# Shaping a minibinder interface against Opitutae GreAB

The target was transcription elongation factor GreAB from Opitutae, possibly a single domain of it: MDKALILQKIIESLEADLDQATAAARDSADSATHEESRSEGKYDTRGLETSYLASGQAQHALELRETLAATRAFAPPKFESASPVAIGALVQTLSTQGRELFFVSPASGGMDIQTTDGQTLTVISPKSPIGRELIGSKAGDRISAGGGKTVIRVS

The starting design was a 70-residue minibinder: DDDDDEDEELVEEVMREVRRIIRFSPSLYPILYFNFRLLYRAARGNPRRRRRIRRIMRYMEELYEIFSQY

The predicted pose of the binder on its target:
Amino acid sequence: MDKALILQKIIESLEADLDQATAAARDSADSATHEESRSEGKYDTRGLETSYLASGQAQHALELRETLAATRAFAPPKFESASPVAIGALVQTLSTQGRELFFVSPASGGMDIQTTDGQTLTVISPKSPIGRELIGSKAGDRISAGGGKTVIRVS
Amino acid sequence: DDDDDEDEELVEEVMREVRRIIRFSPSLYPILYFNFRLLYRAARGNPRRRRRIRRIMRYMEELYEIFSQY
Repeated sequence: MDKALILQKIIESLEADLDQATAAARDSADSATHEESRSEGKYDTRGLETSYLASGQAQHALELRETLAATRAFAPPKFESASPVAIGALVQTLSTQGRELFFVSPASGGMDIQTTDGQTLTVISPKSPIGRELIGSKAGDRISAGGGKTVIRVS
Repeated sequence: DDDDDEDEELVEEVMREVRRIIRFSPSLYPILYFNFRLLYRAARGNPRRRRRIRRIMRYMEELYEIFSQY
């Protein structure tokens, strides 16, 4: 798979998520005082939960902005067949659950991208548990994540 | 009951937003959970509201277990 295309799809997904997170943060701030929750029987879920979500939504949008900037600026290194996994690697694993495909993000992860051939690519953070296990691994190595996975390919 | 249906729709909306936040930003889980714990304590004497808040909190726990891996 072409890494430039993968990075473009990640950027497009981040842009869409950022637009949605920004809109949700505005709606939460507005609806904390919105008259639609004026019934006393409804105030306990709508108004208070929305208010308590707003700061989390704002922080989520900041993390999306940071990840988008980092991804746009990222130039992935070239990987050879014996290269250890590092930031920017595509990693294929095999387990009892089948084949999985990961991309080690330069920033945050926690998203799935559909590739053009119908595979799911899981974008992971290098600081996550699976990211920390994968970094430094080579084809043939085993990691403990998800009950055990074997690294098949690094590219 | 019609009130139960409206409450369920609102809970689902909150759960959807919580999922979006925790999926990408699992580091925000502790503060979201703490805030909902405060809501739970403030709902003393309202078991229906406590049950709804507890459902959201249990969902956050499940999301964190899944998404903190990535």

The site was largely helical. It ran from a charged patch around target Arg46 and Glu49, past Tyr52 and Leu53, to His60 and Glu63, with Asp17, Gln20 and Ala21 alongside. The binder's first two helices lay along this surface, while its C-terminal Tyr70 reached target Thr122, Ile124 and Ser125.

All structures and outcomes here were computed, with a prediction model judging each candidate and no experiment involved. Each candidate was compared with the parent sequence, meaning the best design up to that point.

## The first helix beside target Arg46

The first candidate carried L10F and gave a predicted gain. Binder Leu10 had rested against target Arg46, whereas Phe10 reached both Arg46 and Glu49. The ring probably covered more of the carbon-rich stems of these charged side chains. Binder Asp7 also gained a salt bridge to target Arg46, and L10F was carried forward.

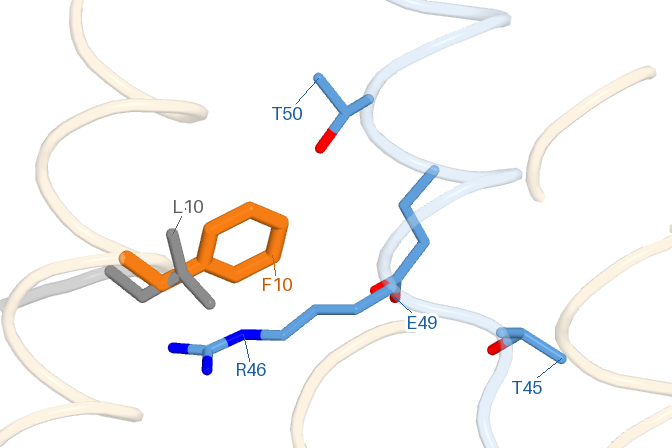
L10F is shown with target Thr45, Arg46, Glu49 and Thr50, with the old side chain gray, the new one orange and target residues blue. Each close-up shows one of several predicted models, with close polar atoms joined by dashes; some don't hold up in repeat predictions, and the text doesn't count them.

Combining E6A with A42I left predicted binding about the same. Binder Glu6 had only grazed target Arg46, and Ala6 made a backbone hydrogen bond to it. Binder position 42 found no lasting contact as either alanine or isoleucine. The parent sequence stayed as it was.

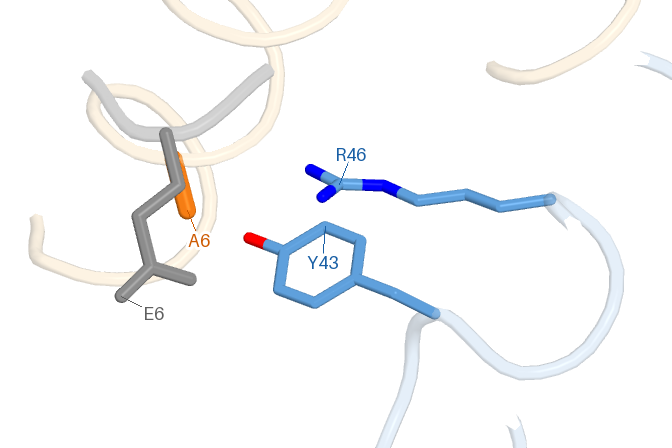
E6A is shown near target Tyr43 and Arg46.

## The surface from target Glu49 to His60

R20F with L39A also made no clear difference in silico. Binder Arg20 had contacted target Gln20, including through a hydrogen bond, while Phe20 spread across Asp17, Gln20, Ala21 and His60. On the binder's second helix, shortening Leu39 gave up target Leu48 and Glu49 and kept only Tyr52. The two effects may have offset each other, and the candidate was set aside.

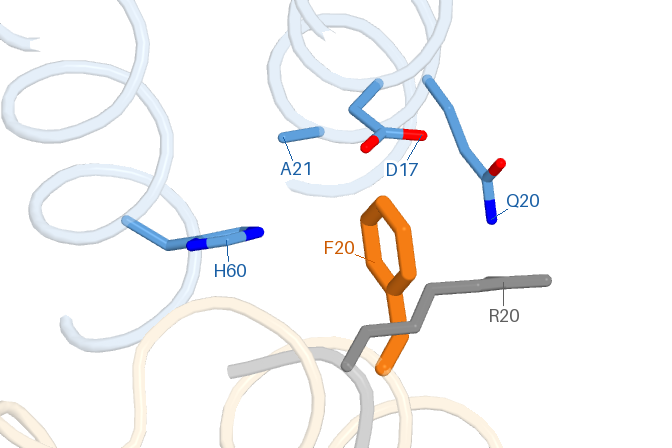
R20F is shown among target Asp17, Gln20, Ala21 and His60.

With E13H and F24T, the modelled interaction got stronger. Binder Phe24 had lain against a broad target patch including Leu14, His60, Glu63 and Leu64. Thr24 exchanged that packing for a hydrogen bond to target His60, and binder Arg23 gained a salt bridge to target Asp17. Binder His13 skimmed target Ser28 and Leu53, where Glu13 had made no stable contact. A small polar group may have fitted beside target His60 better than a bulky ring, though neither replacement was tested alone. Both entered the parent sequence.

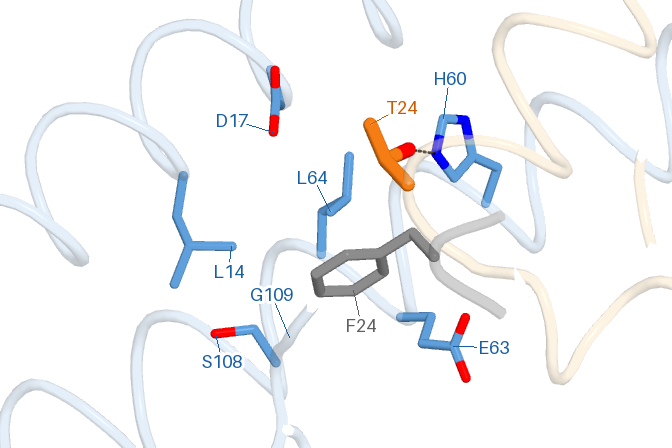
F24T is shown with target residues including Leu14, Asp17, His60, Glu63 and Leu64.

The candidate carrying F10H and R20F outperformed the parent sequence in silico. Binder His10 preserved the ring's packing against target Arg46 and Glu49 and added a hydrogen bond to Glu49, something a phenyl ring cannot offer. Binder Phe20 again covered target Asp17, Gln20, Ala21 and His60, where arginine had met only Gln20. Either change could have helped, and both were kept.

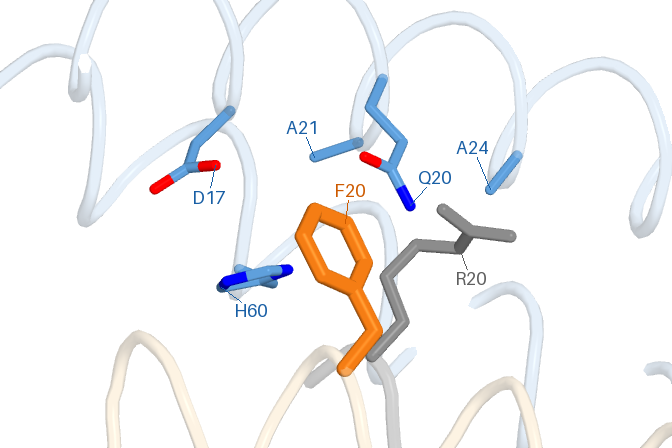
R20F is shown beside target Asp17, Gln20, Ala21, Ala24 and His60.

V14I and E17Q together were predicted to improve binding. Binder Val14 had scarcely reached target Leu53, while the larger Ile14 settled against target Glu49. Binder Gln17 did what glutamate had done, lying on target Leu53 and hydrogen bonding to Gln57. The benefit may have come from the extra packing, or from the lower cost of partly burying a neutral amide in place of a charge. Both replacements were carried forward.

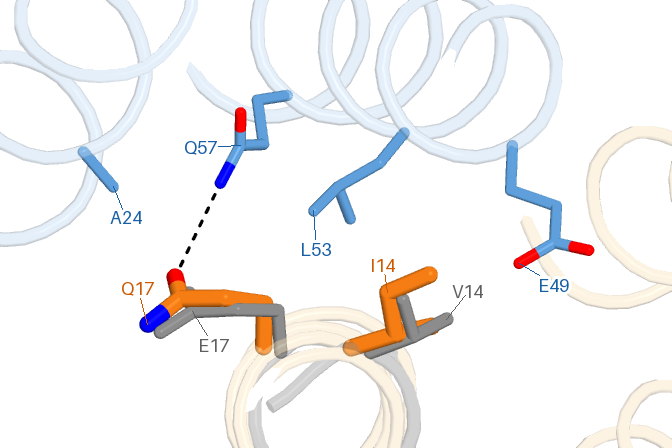
E17Q and V14I are shown with target Ala24, Glu49, Leu53 and Gln57.

## Around target Gln20, His60 and Glu63

Pairing F20Q with R49N produced a predicted loss. Binder Gln20 touched only the target's own Gln20, leaving the rest of the phenylalanine's patch. Binder Asn49 retained arginine's hydrogen bond to the backbone of target Tyr43 and shifted its packing from Asp44 to Thr45. The missing ring seemed the likelier cause, and the parent sequence stood.

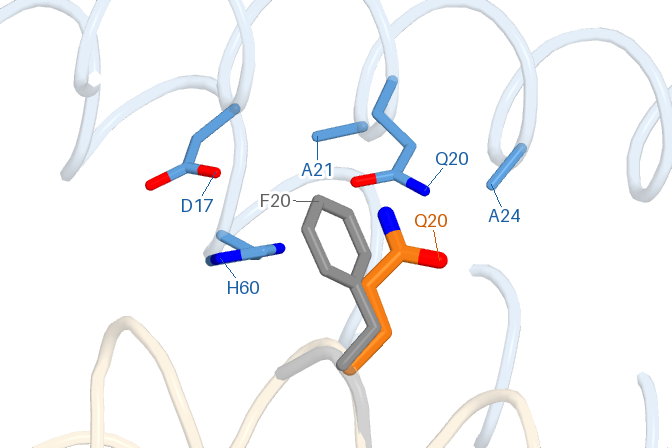
F20Q is shown against target Asp17, Gln20, Ala21, Ala24 and His60.

A candidate with F20Y and F36V was inferior by the score. Binder Tyr20 added hydrogen bonds to target Asp17 and Gln20 but lost phenylalanine's contact with Ala21. Meanwhile, binder Val36 no longer reached target Glu49, which Phe36 had leaned on. The new hydrogen bonds apparently did not repay the packing lost at the two positions, and neither replacement was kept.

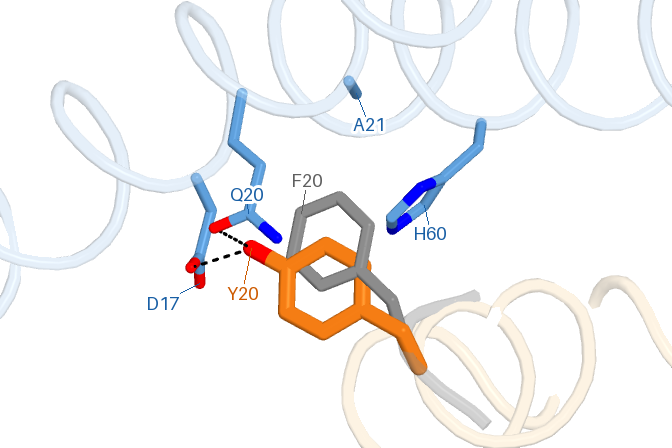
F20Y is shown with target Asp17, Gln20, Ala21 and His60.

D1K plus S25K came out level with the parent sequence in silico. Binder residue 1 had no stable target contact in either form. Binder Lys25 turned serine's light touch on target His60, Glu63 and Leu64 into packing and hydrogen bonded to Thr67. However, binder Ser27 lost its hydrogen bond to target Glu63, which may have helped cancel any benefit. The pair was not adopted.

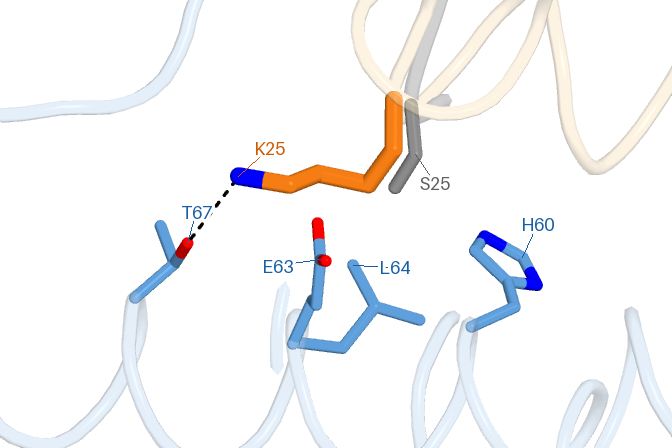
S25K is shown near target His60, Glu63, Leu64 and Thr67.

## The patch from target Tyr43 to Glu49

L39A combined with A42I was superior by the score. Binder Ala39 kept only glancing contacts where leucine had pressed on target Leu48, Glu49 and Tyr52. Binder Ile42, unlike the alanine it replaced, rested on target Thr45, and binder loop residues Arg44 and Asn46 met target Tyr43.

Each replacement had appeared earlier in a neutral candidate, and Ile42 had found no partner while Leu39 was present. Trimming position 39 may have let this end of the helix settle closer, although the parent sequence had also changed in the meantime. Both were carried forward.

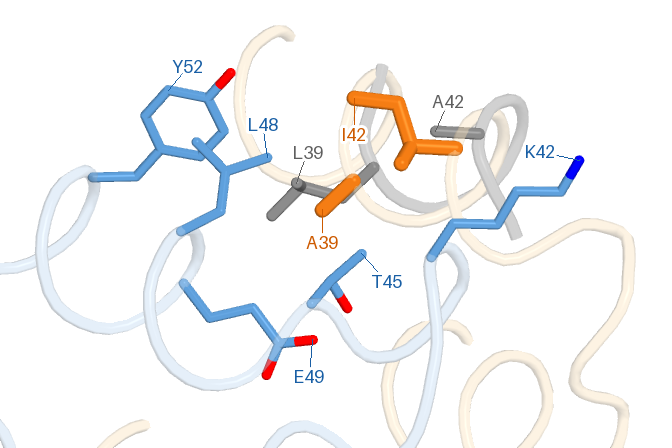
L39A and A42I are shown with target Lys42, Thr45, Leu48, Glu49 and Tyr52.

The modelled interaction was essentially unchanged by E9A and R49A. Binder position 9 stayed out of the interface. Binder Arg49 had formed a salt bridge with target Glu49 while sitting close to the like-charged Arg46, so alanine plausibly removed an attraction and a repulsion together. The parent sequence was retained.

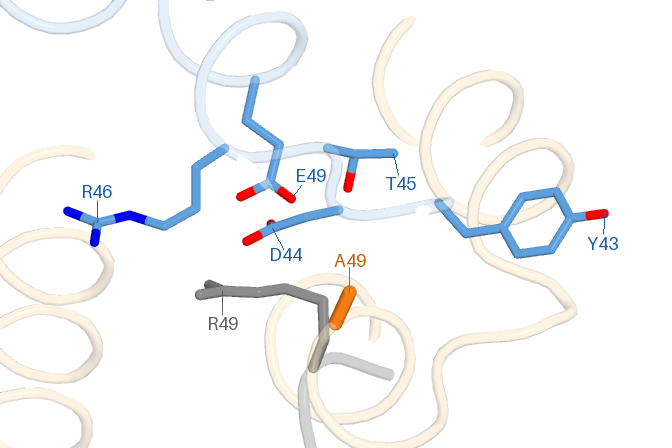
R49A is shown beside target Tyr43, Asp44, Thr45, Arg46 and Glu49.

H10L with I22F was predicted to impair binding. Binder Leu10 still lay against target Arg46 but could not supply histidine's hydrogen bond to Glu49, and binder position 22 had no lasting contact before or after. The binder's hold on target Tyr43 and Thr45 through Ile42, Arg44 and Asn46 also disappeared. The contacts pointed to position 10, without excluding an indirect effect of Phe22, and the candidate was dropped.

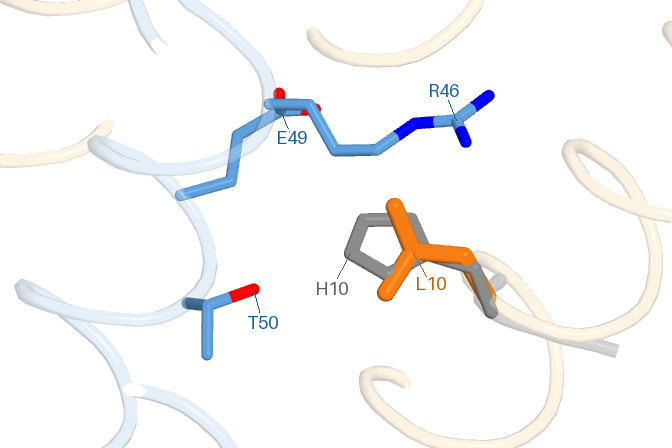
H10L is shown with target Arg46, Glu49 and Thr50.

Introducing E6A and H10R made the modelled interaction weaker. Binder Arg10 lost the hydrogen bond to target Glu49 and placed a positive charge near target Arg46, while binder Ala6 gave up a faint contact with that same arginine. Binder Ile42, Arg44 and Asn46 again lost their packing. Because E6A had been part of a neutral candidate before, H10R was the likelier culprit. Neither was kept.

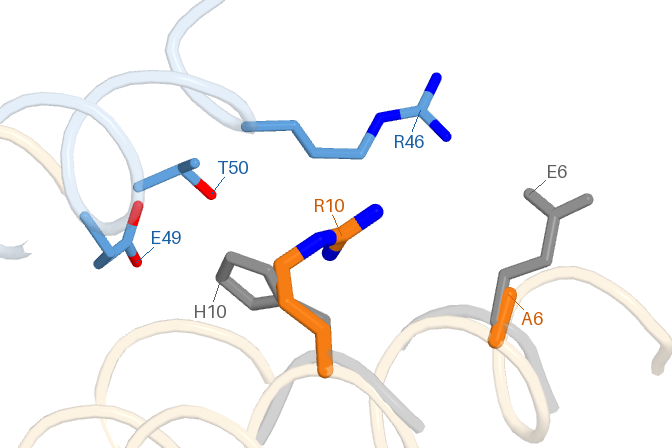
H10R and E6A are shown near target Arg46, Glu49 and Thr50.

## The helical face near target Asp17

The T24R and L32I candidate underperformed in silico. Binder Arg24 swapped threonine's hydrogen bond to target His60 for packing and a salt bridge with Asp17. Binder Ile32 sat more firmly on target Gly56 than leucine had. Like phenylalanine before it, arginine may have been too large for position 24, though the two replacements could not be separated. The parent sequence stood.

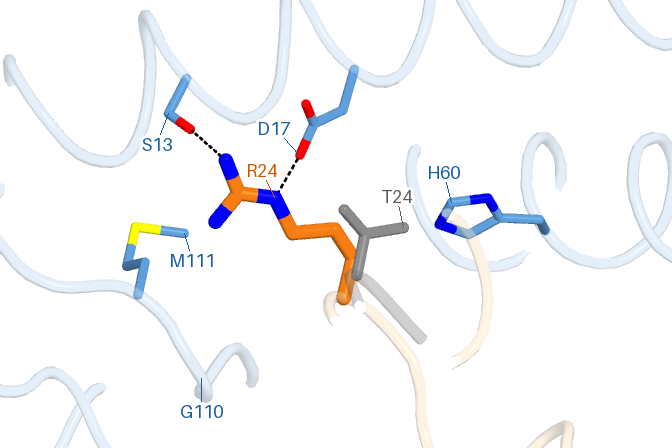
T24R is shown with target Ser13, Asp17, His60, Gly110 and Met111.

For F20M with N35E, the result was a predicted loss. Binder Met20 kept only target Gln20 from the ring's patch, suggesting that a flexible hydrophobic chain could not stand in for a flat one. Binder Glu35 lay on target Tyr52 as asparagine had, though its added charge could also have mattered. This pair was discarded.

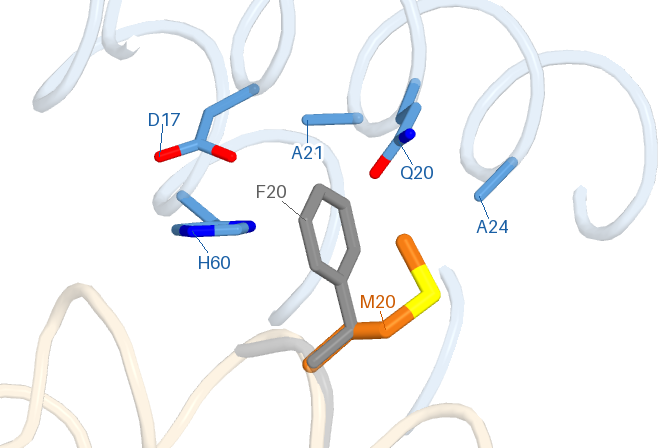
F20M is shown among target Asp17, Gln20, Ala21, Ala24 and His60.

## Beside target Thr45

I42V and R49A brought neither a predicted gain nor a loss. Binder Val42 preserved isoleucine's contact with target Thr45 and added Leu48, so either branched side chain seemed to fit. Binder Ala49 again shed both the salt bridge to target Glu49 and the close approach to Arg46. The parent sequence was left unchanged.

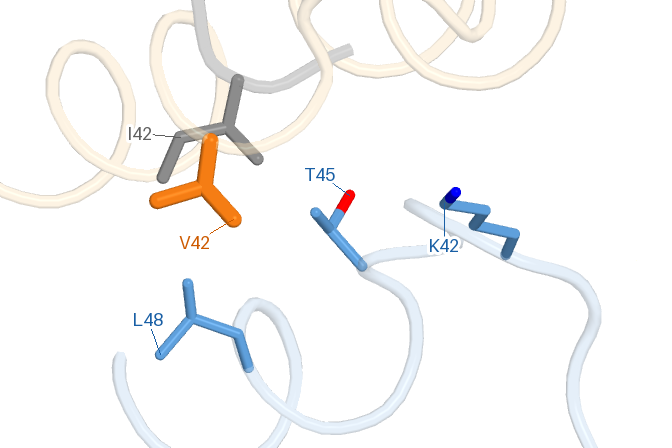
I42V is shown with target Lys42, Thr45 and Leu48.

## The whole interface

The best design was the candidate that combined L39A and A42I, and its confidently predicted interface was far superior to the start by the score. In all, it carried L10H, E13H, V14I, E17Q, R20F, F24T, L39A and A42I: DDDDDEDEEHVEHIMRQVRFIIRTSPSLYPILYFNFRLAYRIARGNPRRRRRIRRIMRYMEELYEIFSQY

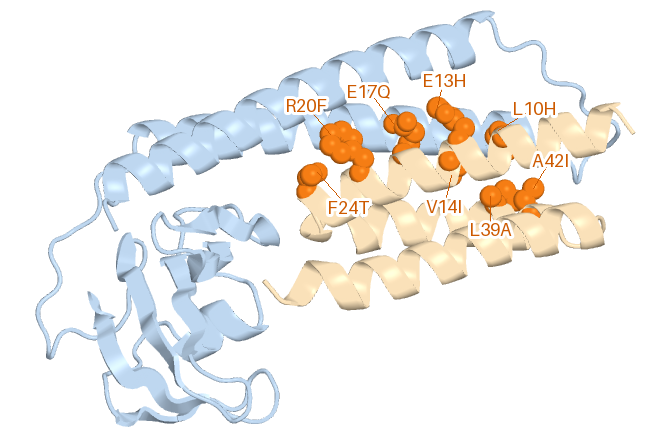
The final complex is shown with the target pale blue, the binder pale orange and side chains that differ from the start as orange spheres.

The predictions favored a ring at binder position 10 that reached both target Arg46 and Glu49, with histidine adding a hydrogen bond. At binder position 20 they favored phenylalanine, the only residue tried that covered target Asp17, Gln20, Ala21 and His60 together. They also favored a small polar Thr24 facing target His60, binder Ile14 and neutral Gln17 along the first helix, and a small binder Ala39 paired with a branched residue at 42 against target Thr45. Only L10F was tested alone, so the other preferences were inferred from paired replacements.

Several unchanged binder residues also carried the modelled interface. Asp7 formed a salt bridge with target Arg46, Ile21 and Leu28 lay against target His60, Ser27 hydrogen bonded to target Glu63, and Phe36 rested on target Glu49. Binder Tyr70 covered target Thr122, Ile124 and Ile130 and paired its backbone with that of target Ser125.

The predictions argued against leucine or arginine at binder position 10, against glutamine, methionine or tyrosine in place of Phe20, and against bulky residues at 24. They did not reward new hydrogen bonds or salt bridges that came at the expense of close-fitting contacts already in place.